# Antibody Mutations at a Pullulanase Surface

The target is pullulanase from Bacillales, possibly a single domain of it: MEITGHTVELLNDPTGIIEGDRYEFFLDLDLDEEDELYTEGGVKLRVLFAAHDGREWIANYDFIEAATGKAMGFALEEDEEKEVLDYCRTHKDA

The starting antibody Fv is: VH: QVQLVQSGAEVKKPGASVKVSCKGSGYTFTDHTMHWVRQAPGQRLEWIGEIYPKNGKTKYNQKFKGRVTLTVDISASTAYMELSSLRSEDTAVYYCARGDKRGRSLIWGQGTLVTVSS VL: DVVMTQSPLSLPVTPGEPASISCRSSQSLVDKYGITKLNWYLQKPGQSPQLLIYGASYRASGVPDRFSGSGSGTDFTLKISRVEAEDVGVYYCMQNLQLPVTFGQGTKVEIK

Computed backbone of the complex, before any changes:
């Protein structure tokens, strides 16, 4: 799995209930055809990235089938979680 | 296509050891954790442990730790499970099962019957 | 260890009728990202187990849409909308949130 691009949006919380900032990322992925995630229509990783009081974390994520917008129910590996976290951390203002 | 082919049935006496092999084909052997699971007659499926072939890292169900050893031979794309100090309650079908890269599902071998009797 | 409890343990069915299998876990199976680590497997007579449902509700590739999974937290259900003869076998729920991986007792589905 390789991250080849993204979109990012700072989410507005009009209720004021959620502490800190939330960023919605959609990561573009390059996947081998042998990967269980692989589909001809492509796969994106939706990440809800949180930042509060110097802490940054992944609040949740979904692998999304790009053609349908449907969640695929797959999980990240531990090393992939770290890679995704680091990507979001460095790209939240881009 | 992914295939896991296990070694044949074994008959052992109490106190002996057994080593079951599992040859993987149709995928990159080093990229997927190999799990071992058993099912004794009339009992639940029971997870024994797992091995990551790339680095040989293992995790064991504590029920079996001290009696089970998981190894791999990368050049042969083969995983091994060795169970020592066999008892009659170790009579079971033993399965290898490849985890998918994401850890969501298992692809199972055909099973190996190990019978422990005096 | 996380204890997985299935009911019923035996389920005789008439072809064409629905079937429902319950699985309960001793702890929540939801990880820190909200992903549920609950799978359903079918072991047909003489075969090794095969995956039907992962993540509580996602059908594995090639699994007919008459199979559906639902539930959250500790209570889960597998439904077969119309049972076919090829659906006979033992159904297992499995959790892979915590080691050791643990399975339910199995539910034997058979034709009346």
């Amino acid at each position: 799995m390789e991250i080849t691009g993204h979109t990012v949006e700072l989410l507005n919380d009009p209720t004021g209930i959620i502490e800190g900032d939330r960023y919605e990322f959609f990561l573009d992925l390059d996947l081998d055809e042998e990967d269980e995630l692989y589909t001809e229509g492509g796969v994106k990783l939706r990440v809800l990235f949180a930042a509060h009081d110097g802490r940054e974390w992944i609040a949740n994520y979904d692998f999304i089938e790009a053609a349908t917008g449907k969640a695929m129910g797959f999980a990240l590996e531990e090393d992939e979680e770290k890679e995704v976290l680091d990507y979001c951390r460095t790209h939240k203002d881009a | 296509q992914v295939q896991l082919v296990q070694s044949g049935a074994e008959v052992k006496k109490p106190g002996a050891s057994v080593k079951v092999s599992c040859k993987g084909s149709g995928y990159t052997f080093t990229d997927h954790t190999m799990h071992w699971v058993r099912q004794a007659p009339g009992q639940r499926l029971e997870w024994i442990g797992e091995i990551y072939p790339k680095n040989g890292k293992t995790k064991y169900n504590q029920k079996f730790k001290g009696r089970v050893t998981l190894t791999v031979d990368i050049s042969a794309s083969t995983a091994y499970m060795e169970l020592s100090s066999l008892r009659s309650e170790d009579t079971a079908v033993y399965y290898c099962a490849r985890g998918d890269k994401r850890g969501r599902s298992l692809i199972w071998g055909q099973g190996t019957l190990v019978t422990v009797s005096s | 260890d996380v204890v997985m409890t299935q009911s019923p343990l035996s389920l005789p069915v008439t072809p064409g009728e629905p079937a429902s299998i319950s699985c309960r876990s001793s702890q929540s199976l939801v990880d820190k990202y909200g992903i549920t680590k609950l799978n359903w497997y079918l072991q047909k007579p003489g075969q090794s187990p095969q995956l039907l449902i992962y993540g509580a509700s996602y059908r594995a590739s090639g699994v007919p849409d008459r199979f559906s999974g639902s539930g959250s937290g500790t209570d889960f259900t597998l439904k077969i909308s119309r049972v076919e003869a090829e659906d006979v076998g033992v159904y297992y729920c499995m959790q892979n949130l915590q080691l050791p991986v643990t399975f339910g007792q199995g539910t034997k589905v058979e034709i009346k």

Numbering runs sequentially along each chain. The target site comprises a strand (I58 to F63), helical E80 and E81, and loop residues including acidic E33 to E36, L37, A71 to A75 and E77. All structures and binding effects here are computed, and confirming them would take experiments. Each step modifies the current lead, initially the starting design.

## Heavy-chain G103I + light-chain I35K

Problem: Heavy-chain G103 grazes target E77, and light-chain I35 rests against target Y61 and A75. What do these mutations do?

Solution: They are predicted to be harmless but bring no clear gain, so the lead stays. I103 meets target F74, while K35 forms a salt bridge with target D62 and a hydrogen bond to the Y61 backbone. These added contacts leave the flat result unexplained.

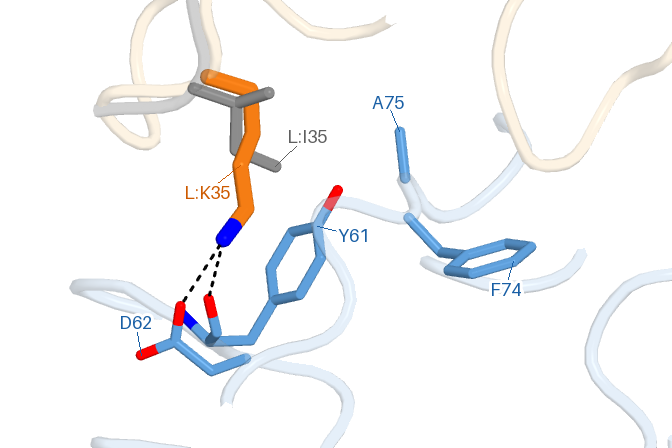
Light-chain I35K, old side chain gray and new orange, with target Y61, D62, F74 and A75 in blue. These views use one predicted model apiece and draw its polar contacts as dashes; the description keeps to bonds found in a majority of the models.

## Heavy-chain R102W + light-chain K32L

Problem: Heavy-chain R102 forms salt bridges with target D35 and E80 and lies against L37 and F74. Light-chain K32 skims target A59 and E81. How do uncharged replacements fare?

Solution: Predicted affinity falls sharply, and the binder cannot be placed reliably. Losing arginine's salt bridges is a plausible cause, though K32L may contribute.

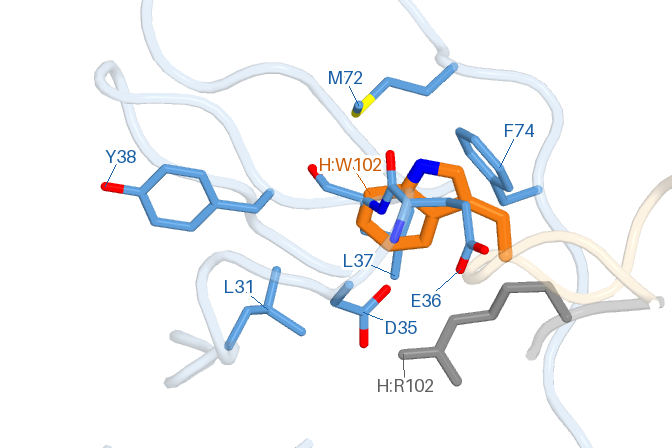
Heavy-chain R102W, overlaid on the earlier pose, with target residues including D35, L37 and F74.

## Heavy-chain N55D + R104V

Problem: Heavy-chain N55 has no stable target contact, while R104 leans on target F74. Does replacing them matter?

Solution: Predicted affinity is about unchanged, and neither mutation is kept. Neither new residue holds a contact, although heavy-chain K101 gains a salt bridge with target E80. R104 appears dispensable here.

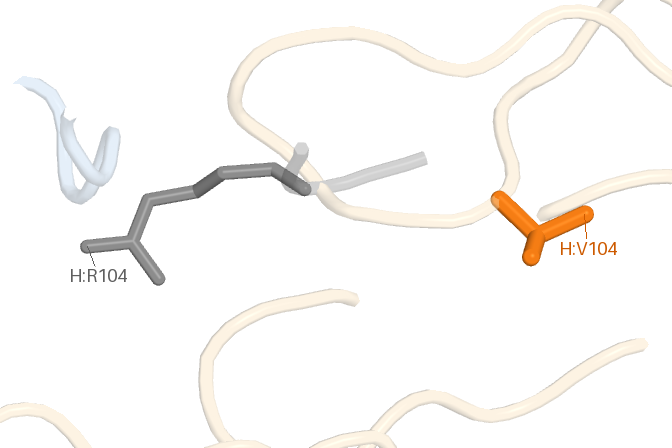
Heavy-chain R104V, with the old binder overlaid on the new pose.

## Light-chain Y33L + Y54I

Problem: Light-chain Y33 sits against target I58, Y61 and E81, hydrogen-bonding to E81. Light-chain Y54 contacts target G73 and hydrogen-bonds to the M72 backbone. What happens with aliphatic side chains?

Solution: The variant is a much poorer predicted binder, with an uncertain position on the target. Both rings and both hydroxyls are gone, and either tyrosine could account for the loss.

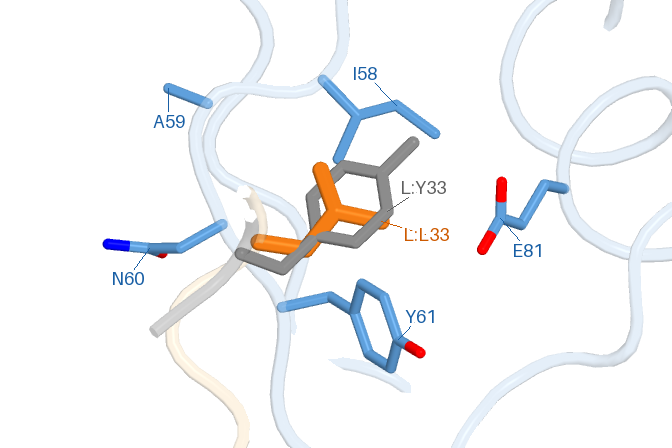
Light-chain Y33L with target I58 to Y61 and E81.

## Heavy-chain R104V + light-chain Y33L

Problem: Heavy-chain R104 contacts target F74, and light-chain Y33 contacts target I58, Y61 and E81. How does this pairing compare?

Solution: The modelled interface deteriorates severely, leaving no dependable arrangement. Since R104V is tolerated alongside N55D, Y33L is the likely cause: leucine offers neither a flat ring nor a hydrogen bond to target E81.

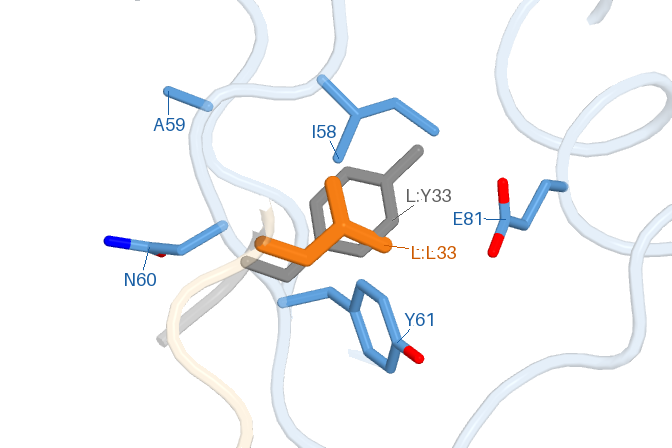
Light-chain Y33L, overlaid on the earlier pose, with target I58 to Y61 and E81.

## Heavy-chain H32N + R98Y

Problem: Heavy-chain H32 brushes target E36, with which heavy-chain R98 forms a salt bridge. What follows when both change?

Solution: The pair is predicted to be very harmful, and no trustworthy complex emerges. Removing the positive partner of target E36 may be responsible, but H32N cannot be excluded.

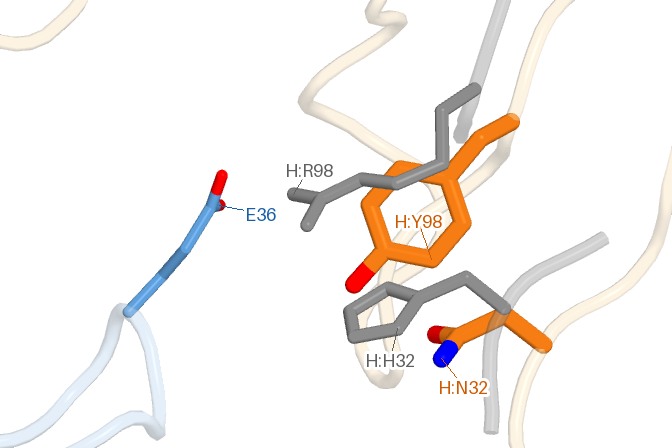
Heavy-chain R98Y and H32N with target E36.

## Heavy-chain H32Y + light-chain N96I

Problem: Heavy-chain H32 lightly contacts target E36, and light-chain N96 has no lasting contact. What is the effect?

Solution: There is a large fall in predicted affinity, and the binding geometry becomes uncertain. The original contacts do not explain it.

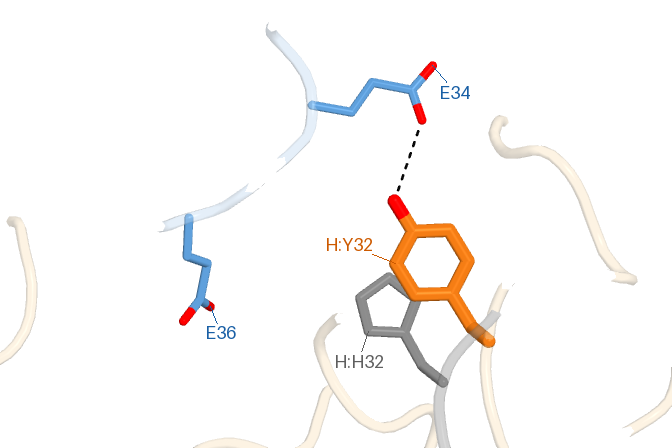
Heavy-chain H32Y with target E34 and E36.

## Heavy-chain G103I + light-chain K37Y

Problem: Heavy-chain G103 grazes target E77, and light-chain K37 just reaches target A75. How do bulkier residues fare?

Solution: The modelled interface improves greatly, making this the current lead. I103 lies against target F74, Y37 still only grazes A75, and heavy-chain R102 gains hydrogen bonds to the target A75 backbone. Isoleucine may steady its loop, while tyrosine may suit this nonpolar patch better than lysine. G103I brings no gain alongside light-chain I35K, so it cannot take sole credit.

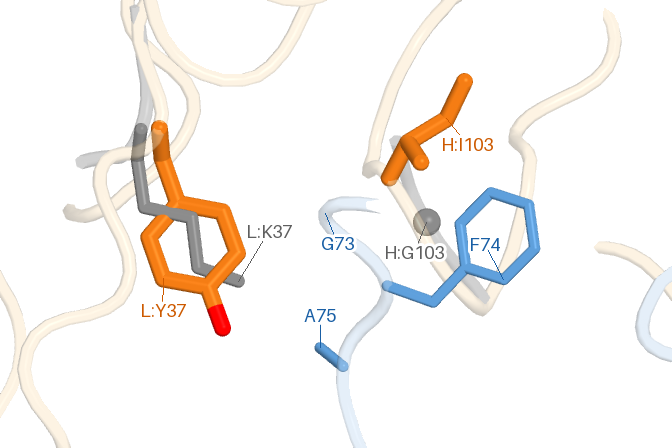
Heavy-chain G103I and light-chain K37Y with target G73, F74 and A75, the old binder overlaid on the new pose.

## Heavy-chain K101H + light-chain Y37M

Problem: Heavy-chain K101 now forms a salt bridge with target E77, while light-chain Y37 brushes target A75. What do histidine and methionine do?

Solution: They make a far poorer predicted binder. H101 still touches target E77 but forms no salt bridge, and M37 holds no contact. The lost charge, the lost ring or both may matter.

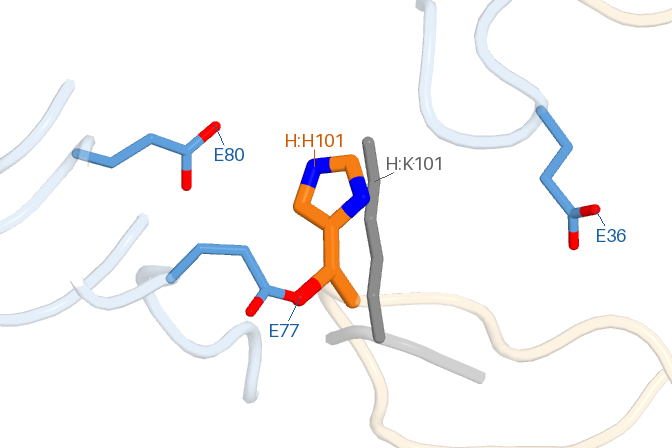
Heavy-chain K101H with target E36, E77 and E80.

## Heavy-chain R102H + light-chain Y33I

Problem: Heavy-chain R102 pairs with target D35 and E80 and hydrogen-bonds to the A75 backbone. Light-chain Y33 contacts target I58, N60, Y61 and E81. What results?

Solution: Predicted affinity falls steeply, with no reliable placement of the binder. Both mutations replace well-connected residues, so either or both could be responsible.

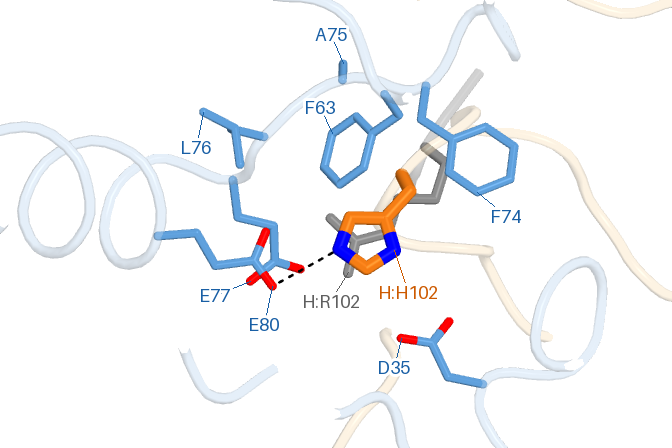
Heavy-chain R102H with target D35, F63, F74 to E77 and E80.

## Light-chain Y54L + Y58R

Problem: Light-chain Y54 hydrogen-bonds to the target M72 backbone and touches G73 and F74. Light-chain Y58 covers target M72 and G73. How does the interface respond?

Solution: The modelled interface deteriorates markedly. Both new residues contact only target F74, giving up M72 and G73. Flat rings probably fit better over this glycine-containing stretch.

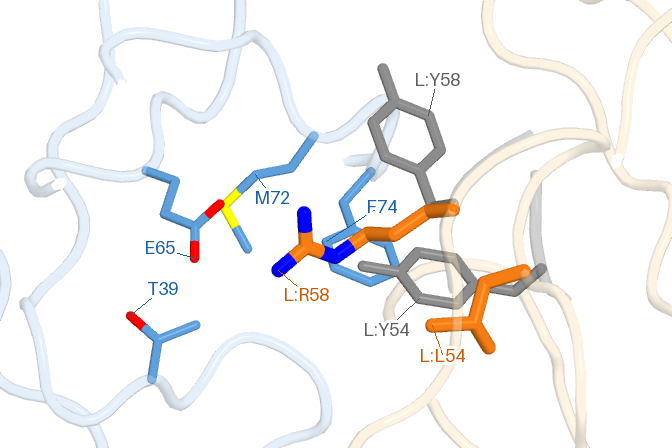
Light-chain Y58R and Y54L with target T39, E65, M72 and F74, the old binder overlaid on the new pose.

## Light-chain I35L + Y58F

Problem: Light-chain I35 touches target Y61, and light-chain Y58 covers target M72 and G73. What comes of these conservative mutations?

Solution: They are predicted to be helpful and join the current lead. L35 additionally reaches target A75, and F58 reaches target A71. A closer nonpolar fit at either position may explain the gain, and the Y58 hydroxyl seems unnecessary.

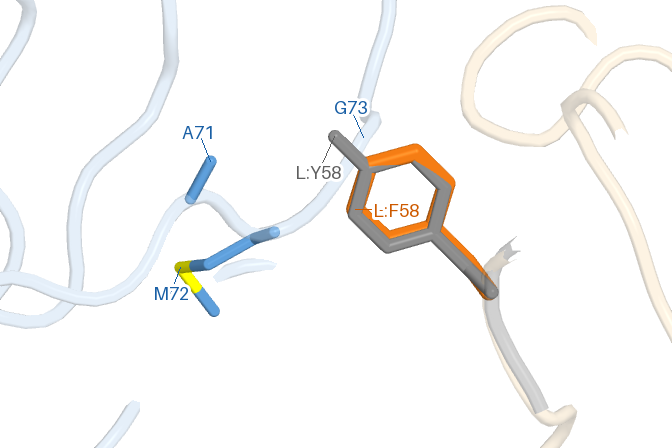
Light-chain Y58F with target A71, M72 and G73.

## Heavy-chain D100P + light-chain L35S

Problem: Heavy-chain D100 sits near the like charge of target E36, and light-chain L35 rests on target Y61 and A75. What is the net effect?

Solution: The combination is predicted to be strongly harmful. P100 contacts target E36, but S35 scarcely reaches Y61 and A75, and heavy-chain R102 and R104 each lose a hydrogen bond to the target backbone. Lost packing or a loop distorted by proline may outweigh any relief of repulsion.

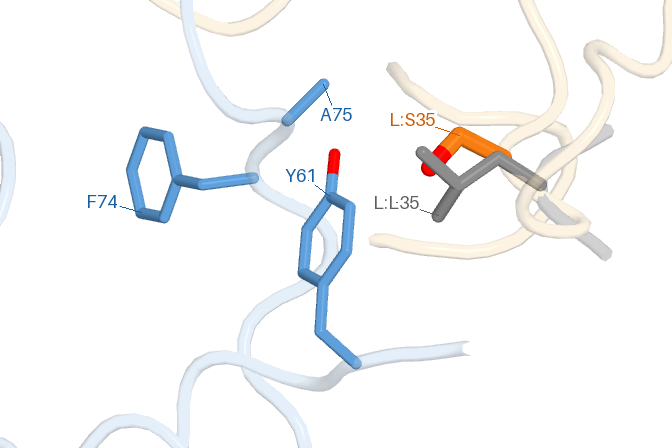
Light-chain L35S with target Y61, F74 and A75.

## Heavy-chain D100L + light-chain L35K

Problem: Heavy-chain D100 neighbours target E36, and light-chain L35 contacts target Y61 and A75. How do leucine and lysine fare?

Solution: Predicted affinity rises, and this becomes the current lead. The binder shifts, with L100 against target D35 and L37 and heavy-chain T28 hydrogen-bonding to target E34. K35 keeps leucine's contacts while adding a salt bridge with target D62 and a hydrogen bond to the Y61 backbone. Better charge matching is a likely reason, but the same lysine gives no net gain in the first step, so neither mutation earns the credit alone.

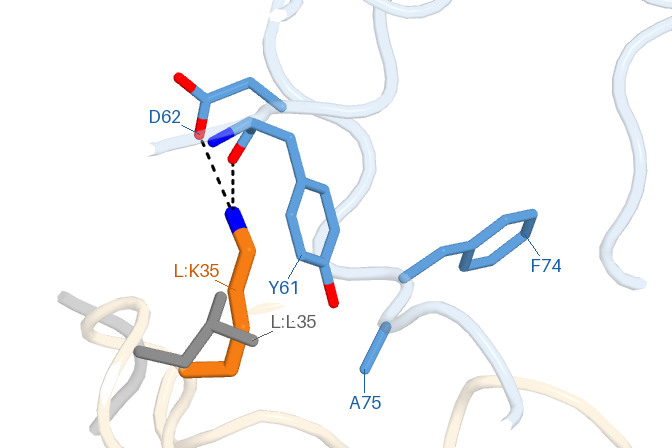
Light-chain L35K with target Y61, D62, F74 and A75.

## Heavy-chain K101N + R102H

Problem: Heavy-chain K101 now only skims target E33 and E77, while heavy-chain R102 forms salt bridges with target E33 and E80. What changes?

Solution: The result is a poorer predicted binder. N101 makes only faint contact. H102 retains much of the packing and hydrogen-bonds to target D35 and E80, but forms no salt bridges, and heavy-chain R98 loses its own with target D35. Less positive charge probably suits this acidic surface less well.

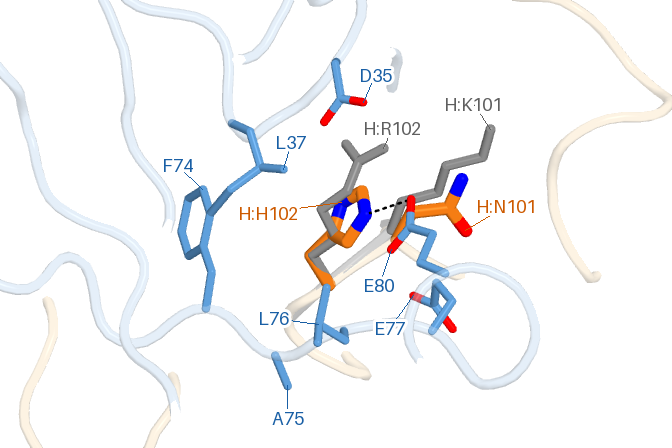
Heavy-chain R102H and K101N with target D35, L37, F74 to E77 and E80.

## Light-chain Y33I + F58L

Problem: Light-chain Y33 engages target I58, Y61 and E81, and light-chain F58 covers target M72 and G73. How do branched side chains compare?

Solution: Predicted affinity falls heavily, and the complex cannot be modelled with confidence. This fits the other Y33 replacements, although F58L may add to the loss.

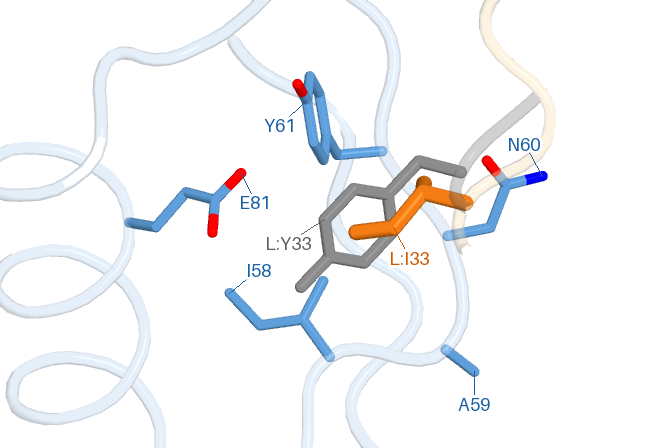
Light-chain Y33I with target I58 to Y61 and E81.

## The overall best design

The best variant, a far better predicted binder than the start, carries heavy-chain D100L + G103I and light-chain I35K + K37Y + Y58F: VH: QVQLVQSGAEVKKPGASVKVSCKGSGYTFTDHTMHWVRQAPGQRLEWIGEIYPKNGKTKYNQKFKGRVTLTVDISASTAYMELSSLRSEDTAVYYCARGLKRIRSLIWGQGTLVTVSS VL: DVVMTQSPLSLPVTPGEPASISCRSSQSLVDKYGKTYLNWYLQKPGQSPQLLIYGASFRASGVPDRFSGSGSGTDFTLKISRVEAEDVGVYYCMQNLQLPVTFGQGTKVEIK

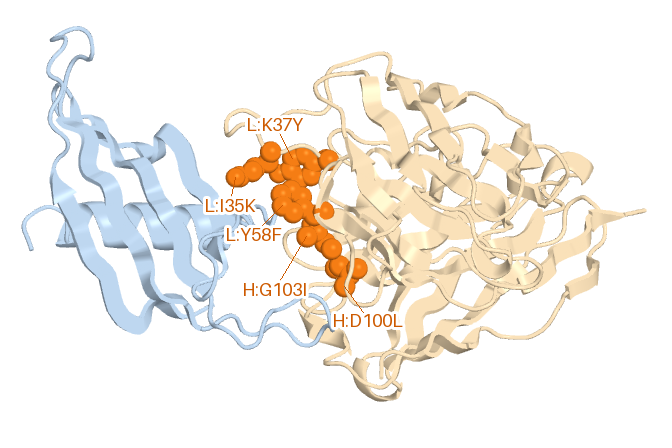
The final complex, target pale blue and binder pale orange, with side chains that differ from the start as orange spheres.

## What this target wants

Because mutations come in pairs, preferences at single positions are inferences. On the heavy chain, the predictions favor arginines at 98 and 102 facing the target's acidic residues, with nonpolar L100 and I103 against target L37 and, for I103, F74.

On the light chain, they favor Y33 beside target Y61 and E81, Y37 beside target A75, and aromatic rings at 54 and 58 over target M72 and G73. Light-chain position 35 suits a side chain long enough to lie against target Y61, with lysine also reaching D62.

The predictions argue against swapping these rings for aliphatic side chains, removing positive charge at heavy-chain 98, 101 or 102, or combining heavy-chain P100 with light-chain S35. Heavy-chain H32 is also best retained, since both variants that replace it are much poorer predicted binders.